A lone tryptophan, set among leucines and aspartates on a helix, marks the site on our target, a DUF960 domain-containing protein from Lactobacillaceae. The binder is a nanobody. None of these designs has been made or assayed; all structures and binding effects are computed.

Target sequence: MFQATDKRFATIAVASQLPDALIDALWLIIDHDLQGVFPLKNLLQFSIAANDQNNVQISFDSETTGDQIAIDTQAAYHTSYPETVLAYDDGHSQTILLPSDVDQD

Starting nanobody: EVQLQASGGGFVQPGGSLRLSCAASGSSISDYTIGWFRQAPGKEREFVSAISSVGVLLSYYADSVKGRFTISRDNSKNTVYLQMNSLRAEDTATYYCAPYRGRGGLGNPDYWGQGTQVTVSS

Backbone model:
Amino acid sequence: MFQATDKRFATIAVASQLPDALIDALWLIIDHDLQGVFPLKNLLQFSIAANDQNNVQISFDSETTGDQIAIDTQAAYHTSYPETVLAYDDGHSQTILLPSDVDQD
Amino acid sequence: EVQLQASGGGFVQPGGSLRLSCAASGSSISDYTIGWFRQAPGKEREFVSAISSVGVLLSYYADSVKGRFTISRDNSKNTVYLQMNSLRAEDTATYYCAPYRGRGGLGNPDYWGQGTQVTVSS
Repeated sequence: MFQATDKRFATIAVASQLPDALIDALWLIIDHDLQGVFPLKNLLQFSIAANDQNNVQISFDSETTGDQIAIDTQAAYHTSYPETVLAYDDGHSQTILLPSDVDQD
Repeated sequence: EVQLQASGGGFVQPGGSLRLSCAASGSSISDYTIGWFRQAPGKEREFVSAISSVGVLLSYYADSVKGRFTISRDNSKNTVYLQMNSLRAEDTATYYCAPYRGRGGLGNPDYWGQGTQVTVSS
């Protein structure tokens, strides 16, 4: 799951709440920090939080192994950022979305 | 919309060095994650290196180039660089730079521009 592709998207909710730089960082993390290290299922969960320097820290929790990784960025944290961000691979395209995007069904 | 121009390719002997440039126009490169990709004749395009706009700790390299290539960003010159050292024949390819908008290295050539040719021959 989550092989690199040109069919990668973000929902309107994500694009309105996260800057493009953090959306791009999620894809970099999937491609280079997670791929081949963890068994990736079709739905990934990330946490967005402030670190001790008030910069964004992106965390991934592997439901399969119970392991966690956290990656610090130099992007300033803003309380408007969503706490949870998901990535979904349906076998044809891959999408960054919010839990609210899923729950609207 | 950012427009990117790759340059700095050429002919070099094995063990030599080159520095590629990815110059931006139309927008500030500081807003973009930039990837370098390459394609040799008869092969699929492959990922070489990427540098995030949100931190130097988010810089990545393909295993085949780790320790030999260094990606860097100079926002004052609106340019990303790829320093290629200890070049090998296997590094011969057309090199492309592009915004890393979740495409991972599988882009349409029209999106990526013309690229710059690197030829390493003895």

Numbering runs sequentially along each chain and follows no antibody scheme. Every swap is in the binder, and each round is compared with the working design, the best so far.

Problem: Round 1 tries Thr33→Leu in CDR1, where the threonine rests against target Asp24 and Leu28. What does a larger, greasier side chain do?

Solution: It is predicted to impair binding and is dropped. Leucine meets the same residues, but the pose shifts and CDR2 rearranges its contacts, perhaps to accommodate the bulk.

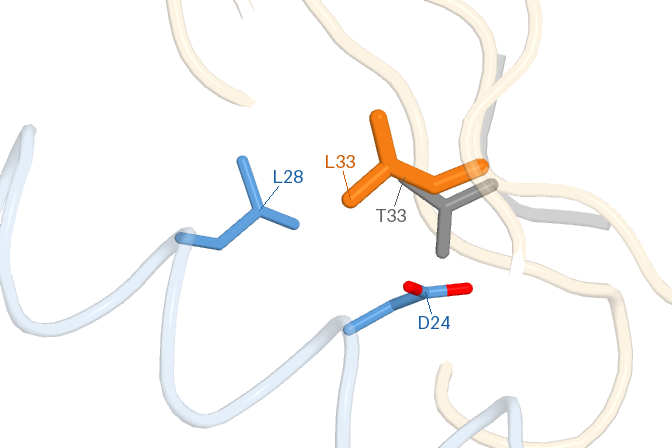
Thr33→Leu, with the old side chain gray, the new one orange, and target Asp24 and Leu28 blue. Throughout, dashed lines are the polar contacts of just the one model drawn; the discussion ignores those that don't recur across predictions.

Problem: Ser28, in CDR1, has no lasting contact with the target. Does Ser28→Thr matter?

Solution: The swap is predicted to be neutral and is not kept. Threonine finds no steady partner either.

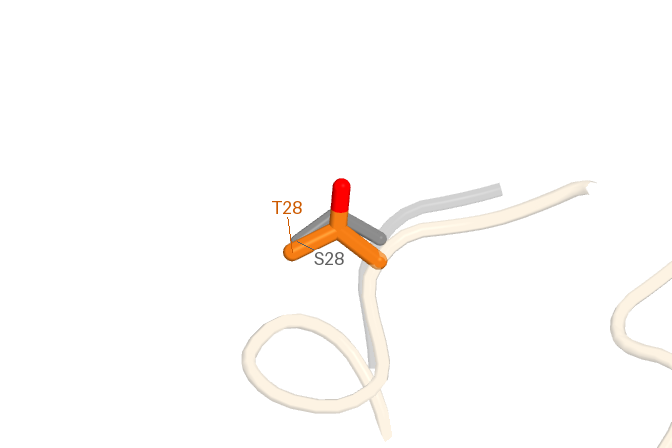
Ser28→Thr, with no target residue near enough to draw.

Problem: Gly55, in CDR2, only grazes target Gln74. What follows from Gly55→Glu?

Solution: It is expected to enhance affinity and enters the working design. The backbone of Glu55 hydrogen-bonds to that of target Gln74 and Ala75. Binder Val56 settles against target Ala21 and Thr73 as binder Val54 releases the target loop, and binder Thr33 gains a hydrogen bond to target Asp24. The benefit probably owes more to backbone pairing than to charge.

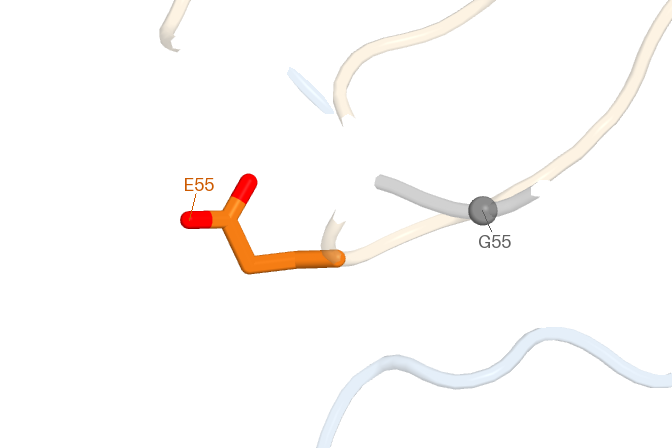
Gly55→Glu, with the old binder overlaid on the new pose and no target residue near enough to draw.

Problem: Round 4 combines Glu55→Asp and Leu58→Arg in CDR2. Glu55 pairs with the backbone of target Gln74 and Ala75, and Leu58 leans on target Ile71. How does the combination fare?

Solution: It is predicted to be highly deleterious and is discarded. No reliable pose emerges. A charge may sit poorly against isoleucine, but the swaps cannot be judged separately.

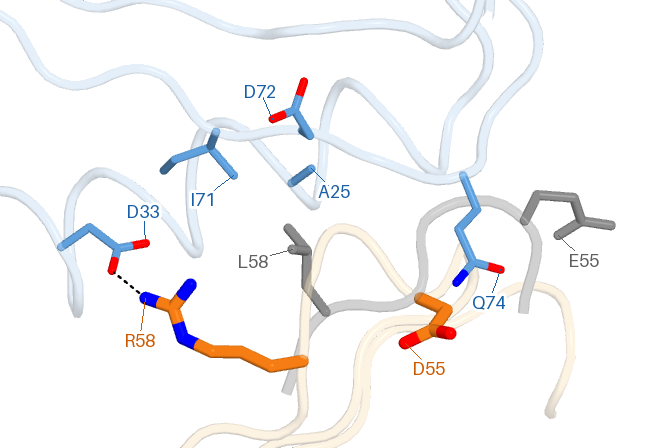
Glu55→Asp and Leu58→Arg, with target Ala25, Asp33, Ile71, Asp72 and Gln74.

Problem: In CDR2, Leu57 lies against target Gln74 and Leu58 against target Ile71. What happens with Leu57→Asn plus Leu58→Ala?

Solution: Binding is predicted to diminish sharply, so the working design stands. The binder cannot be placed with confidence. Lost hydrophobic contact is a plausible cause, though this round does not say at which position.

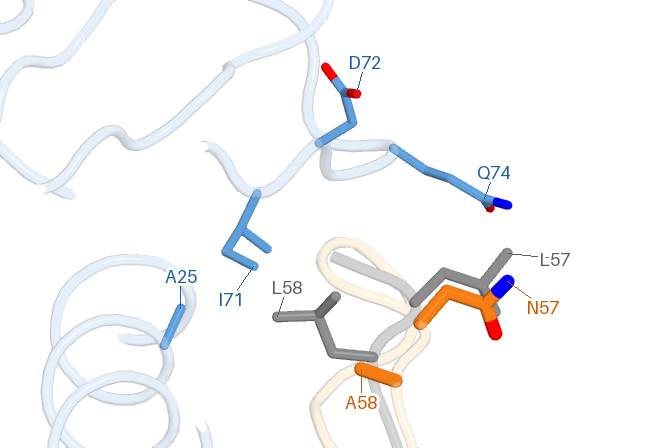
Leu57→Asn and Leu58→Ala, with target Ala25, Ile71, Asp72 and Gln74.

Problem: Ser52 in CDR2 brushes target Leu28, and Asn108 in CDR3 brushes target Asp6. What do Ser52→Phe and Asn108→Arg do together?

Solution: They are expected to reduce affinity greatly, and neither is kept. The pose is uncertain. The ring may crowd the target helix, but either swap could be responsible.

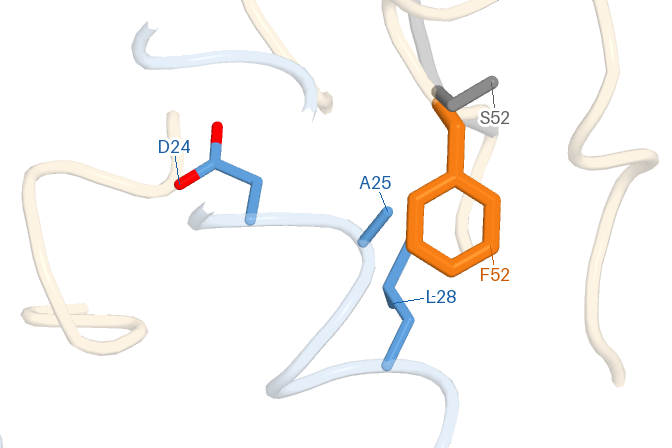
Ser52→Phe overlaid on the earlier pose, with target Asp24, Ala25 and Leu28.

Problem: Round 7 makes Ser52→Arg alone, at the serine that skims target Leu28. How does a positive charge fare near this acidic helix?

Solution: The swap is predicted to be very harmful, and serine stays. Again there is no dependable pose. Arginine and phenylalanine are both bulky, which suggests that space here is tight.

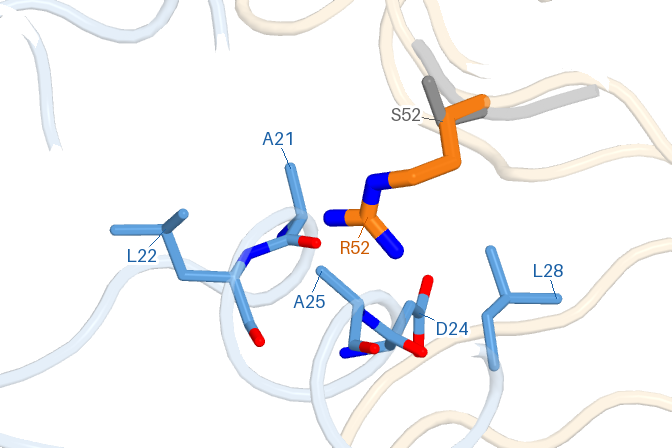
Ser52→Arg overlaid on the earlier pose, with target Ala21, Leu22, Asp24, Ala25 and Leu28.

Problem: Tyr100, in CDR3, rests on target Leu28 and hydrogen-bonds to target Asp31 and His32. What is the effect of Tyr100→Asn?

Solution: It is predicted to impair binding and is set aside. Asparagine merely grazes target Asp24. Although polar, it is probably too short to reach the tyrosine's partners.

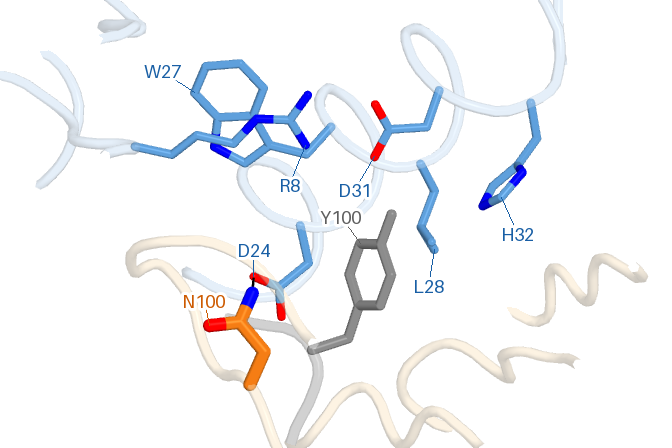
Tyr100→Asn, with target Asp24, Trp27, Leu28, Asp31 and His32.

Problem: Binder Thr33 now hydrogen-bonds to target Asp24 while nestling against it and target Leu28. How does Thr33→Asn compare?

Solution: A large loss of affinity is expected, so threonine remains. Asparagine makes only faint contact with either residue. Taken with round 1, this suggests that threonine's compact, branched shape matters.

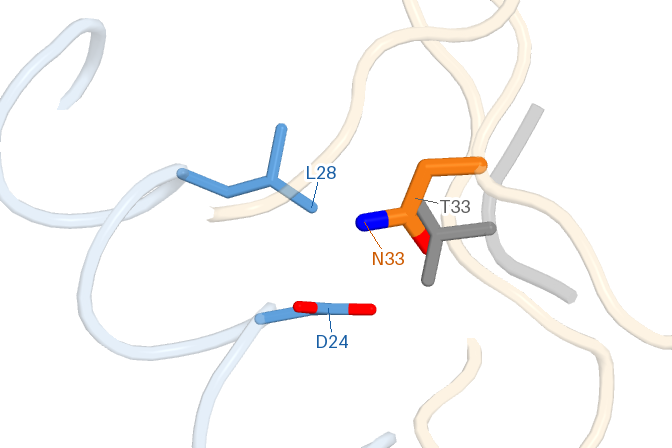
Thr33→Asn, with target Asp24 and Leu28.

Problem: Leu58→Trp enlarges the CDR2 side chain that meets target Ile71. What does the extra hydrophobic surface do?

Solution: It is predicted to be strongly deleterious and is rejected. Tryptophan lies against target Ala21, Asp24, Ala25 and Leu28 and hydrogen-bonds to the Ala21 backbone. The pose shifts, however, breaking the backbone bonds from binder Glu55 to target Ala75 and from binder Val56 to target Gln74. The new contacts apparently cannot repay that loss.

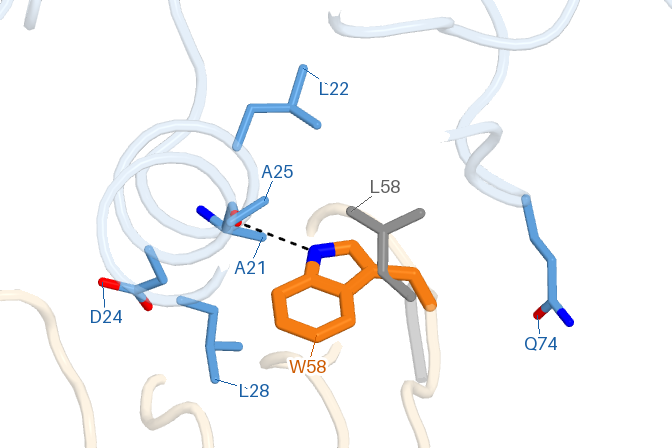
Leu58→Trp, with the old binder overlaid on the new pose, beside target Ala21, Asp24, Ala25, Leu28 and Gln74.

Problem: Round 11 joins Thr33→His with Glu55→Lys. The threonine engages target Asp24 and Leu28, and the glutamate pairs with the backbone of target Gln74 and Ala75. What results?

Solution: The pair is predicted to impair binding severely and is dropped, with no trustworthy pose to inspect. Histidine may be too large for position 33, although the charge reversal could contribute.

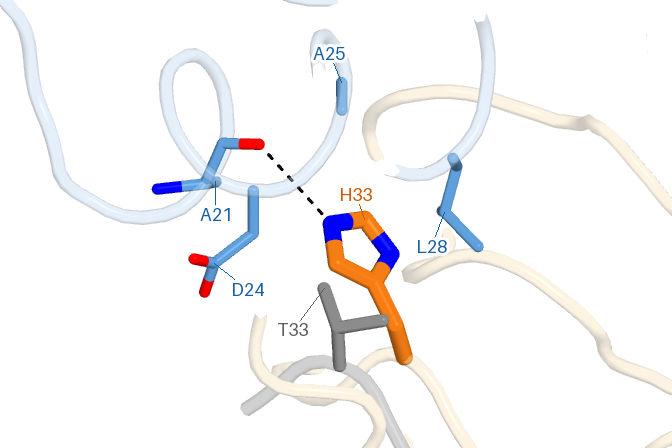
Thr33→His, with target Ala21, Asp24, Ala25 and Leu28.

Problem: Leu106, in CDR3, touches target Ala4. What does Leu106→Arg change?

Solution: It is predicted to boost binding and joins the working design. Arginine lies against target Asp6, forming a salt bridge and a hydrogen bond involving backbone. Charge pairing probably suits this loop better than a small hydrophobic contact.

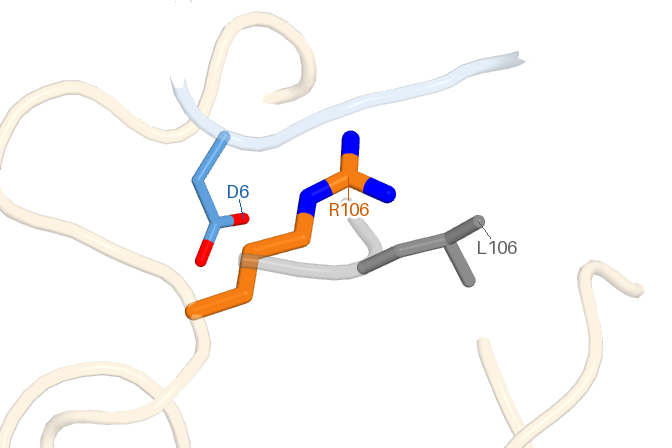
Leu106→Arg, with the old binder overlaid on the new pose, beside target Asp6.

Problem: Leu58→Gly removes the side chain resting on target Ile71. How does the binder respond?

Solution: Its affinity is expected to fall steeply, so leucine is retained. No convincing pose is found. Glycine offers no hydrophobic side chain and may also loosen CDR2.

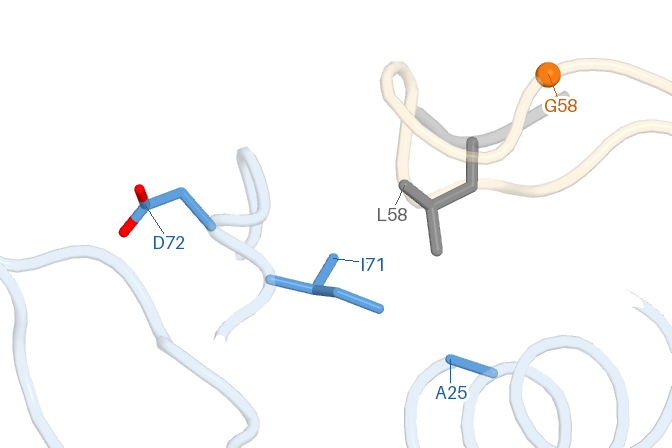
Leu58→Gly, with target Ala25, Ile71 and Asp72.

Problem: Ser53 in CDR2 lightly touches target Ala21, and Arg103 in CDR3 skims target Arg8 and Phe9. What about Ser53→Asp with Arg103→Lys?

Solution: Together they are predicted to be harmful, and neither is carried forward. Asp53 presses on target Ala21, Lys103 has no steady partner, and binder Arg101 stops resting against target Asp24. An added acid near the acidic helix may be unfavorable, but neither swap is isolated.

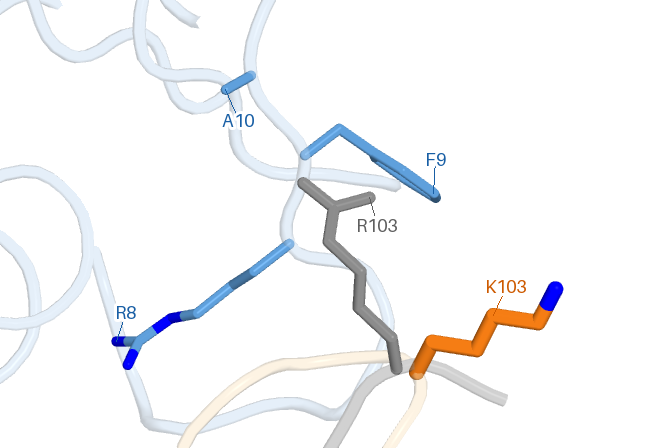
Arg103→Lys, with target Arg8, Phe9 and Ala10.

Problem: Leu58→Ser puts a small polar group where leucine meets target Ile71. What is the outcome?

Solution: The swap is predicted to diminish binding greatly and is discarded. The pose is unresolved. With smaller and larger replacements both faring poorly, this spot seems to need a medium-sized hydrophobic side chain.

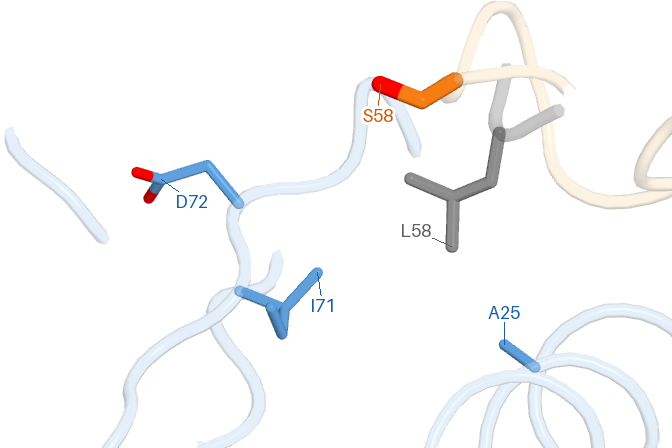
Leu58→Ser overlaid on the earlier pose, with target Ala25, Ile71 and Asp72.

Problem: Binder Tyr100 now lies against target Trp27 and Leu28 and hydrogen-bonds to target Asp31 and His32. How does Tyr100→Leu fare?

Solution: It is expected to reduce affinity, and tyrosine stays. Leucine only brushes target Asp24, which loses its hydrogen bond with binder Thr33 and its packing and salt bridge with binder Arg101. Hydrophobicity alone seems insufficient here.

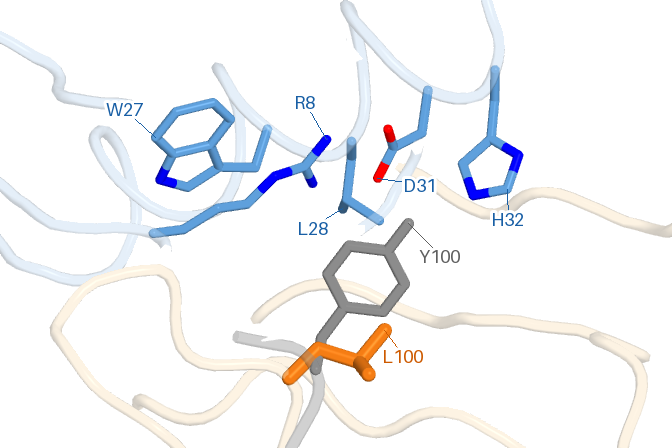
Tyr100→Leu, with target Arg8, Trp27, Leu28, Asp31 and His32.

Problem: In CDR2, Val54 now lacks a steady target contact, while Leu57 rests on target Gln74. What do Val54→Asp and Leu57→Asn do?

Solution: The pair is predicted to be beneficial, and both enter the working design. Asp54 grazes target Gln74, and Asn57 keeps leucine's contact with it. These contacts hardly explain the gain, and neither swap can claim it alone; polar groups may simply suit these positions. The result also points to Leu58→Ala as the likelier cause of the loss in round 5.

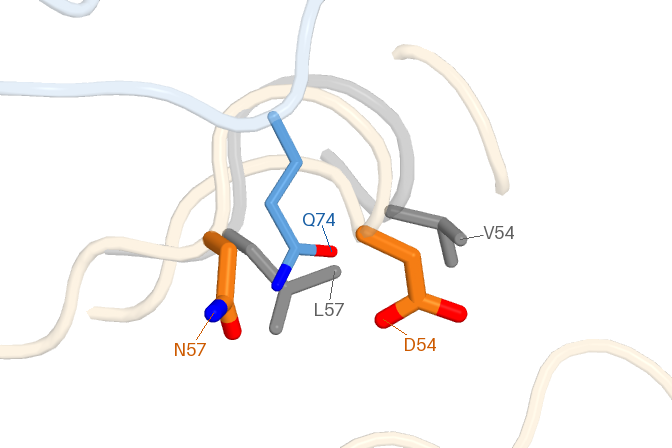
Val54→Asp and Leu57→Asn, with target Gln74.

Problem: Tyr100→Phe removes just the hydroxyl from the residue that contacts target Trp27, Leu28, Asp31 and His32. How much does that matter?

Solution: The swap is predicted to be highly deleterious and is rejected. The ring sits against target Asp24 and Leu28 without the hydrogen bonds, and binder Thr33 loses its contact with target Leu28. The hydroxyl probably anchors the ring, though the contacts do not explain why the loss exceeds that with leucine or asparagine.

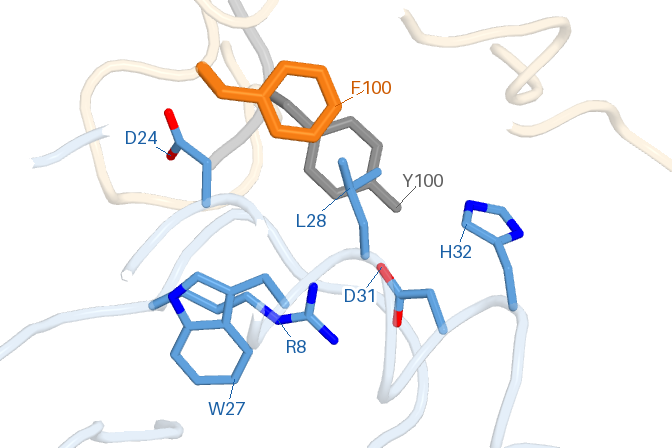
Tyr100→Phe, with target Asp24, Trp27, Leu28, Asp31 and His32.

Problem: Gly107, in CDR3, makes glancing contact with target Asp6. What does Gly107→Leu do?

Solution: It is predicted to be harmless but no better, so the working design is unchanged. Leucine makes no consistent contact and may face solvent.

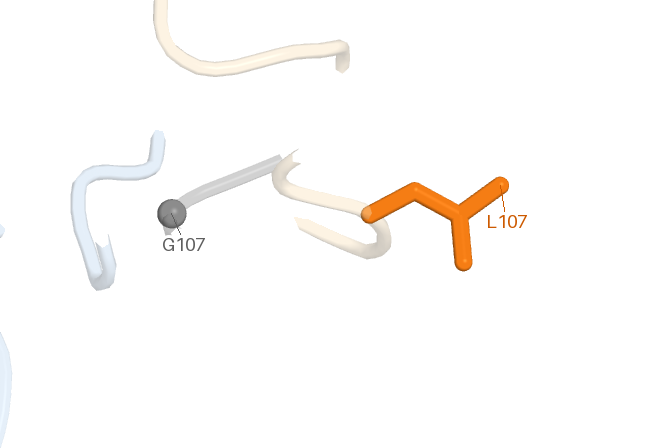
Gly107→Leu, with the old binder overlaid on the new pose and no target residue near enough to draw.

The best design overall carries Val54→Asp, Gly55→Glu, Leu57→Asn and Leu106→Arg. It is predicted to bind far better than the starting nanobody, and its interface is modelled with confidence.

Final nanobody: EVQLQASGGGFVQPGGSLRLSCAASGSSISDYTIGWFRQAPGKEREFVSAISSDEVNLSYYADSVKGRFTISRDNSKNTVYLQMNSLRAEDTATYYCAPYRGRGGRGNPDYWGQGTQVTVSS

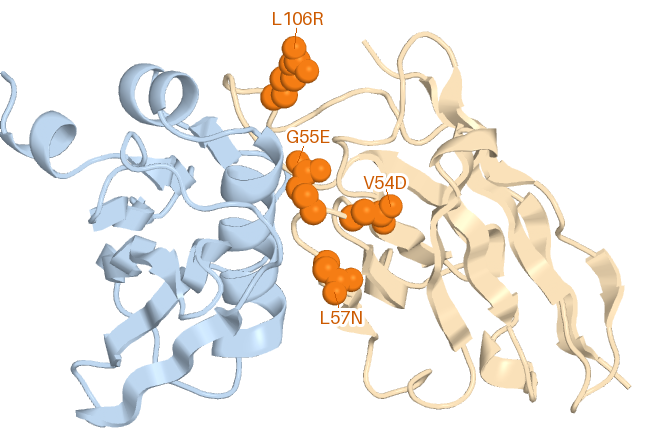
The final complex, with the target pale blue, the binder pale orange and the changed side chains as orange spheres.

On the target helix, the predictions favor a compact threonine at binder position 33, against target Asp24 and Leu28, and a tyrosine at 100, whose ring meets target Trp27 and Leu28 while its hydroxyl appears to reach target Asp31 and His32. Binder framework residues Phe47 and Tyr60, never varied, cover target His32, and Tyr60 also hydrogen-bonds to target Asp33.

In CDR2, they favor backbone pairing from Glu55 and Val56 to the target loop at Gln74 and Ala75, leucine at 58 against target Ile71, and polar residues at 54 and 57 taken together. In CDR3, Arg101 ends up against target Arg8, and Arg103 forms a salt bridge with target Asp20. Arginine is also favored at binder position 106, although its bridge to target Asp6 is not among the final model's contacts.

The predictions argue against bulk at binder position 52, longer side chains at 33, shrinking or enlarging Leu58, and replacing Tyr100, even with phenylalanine.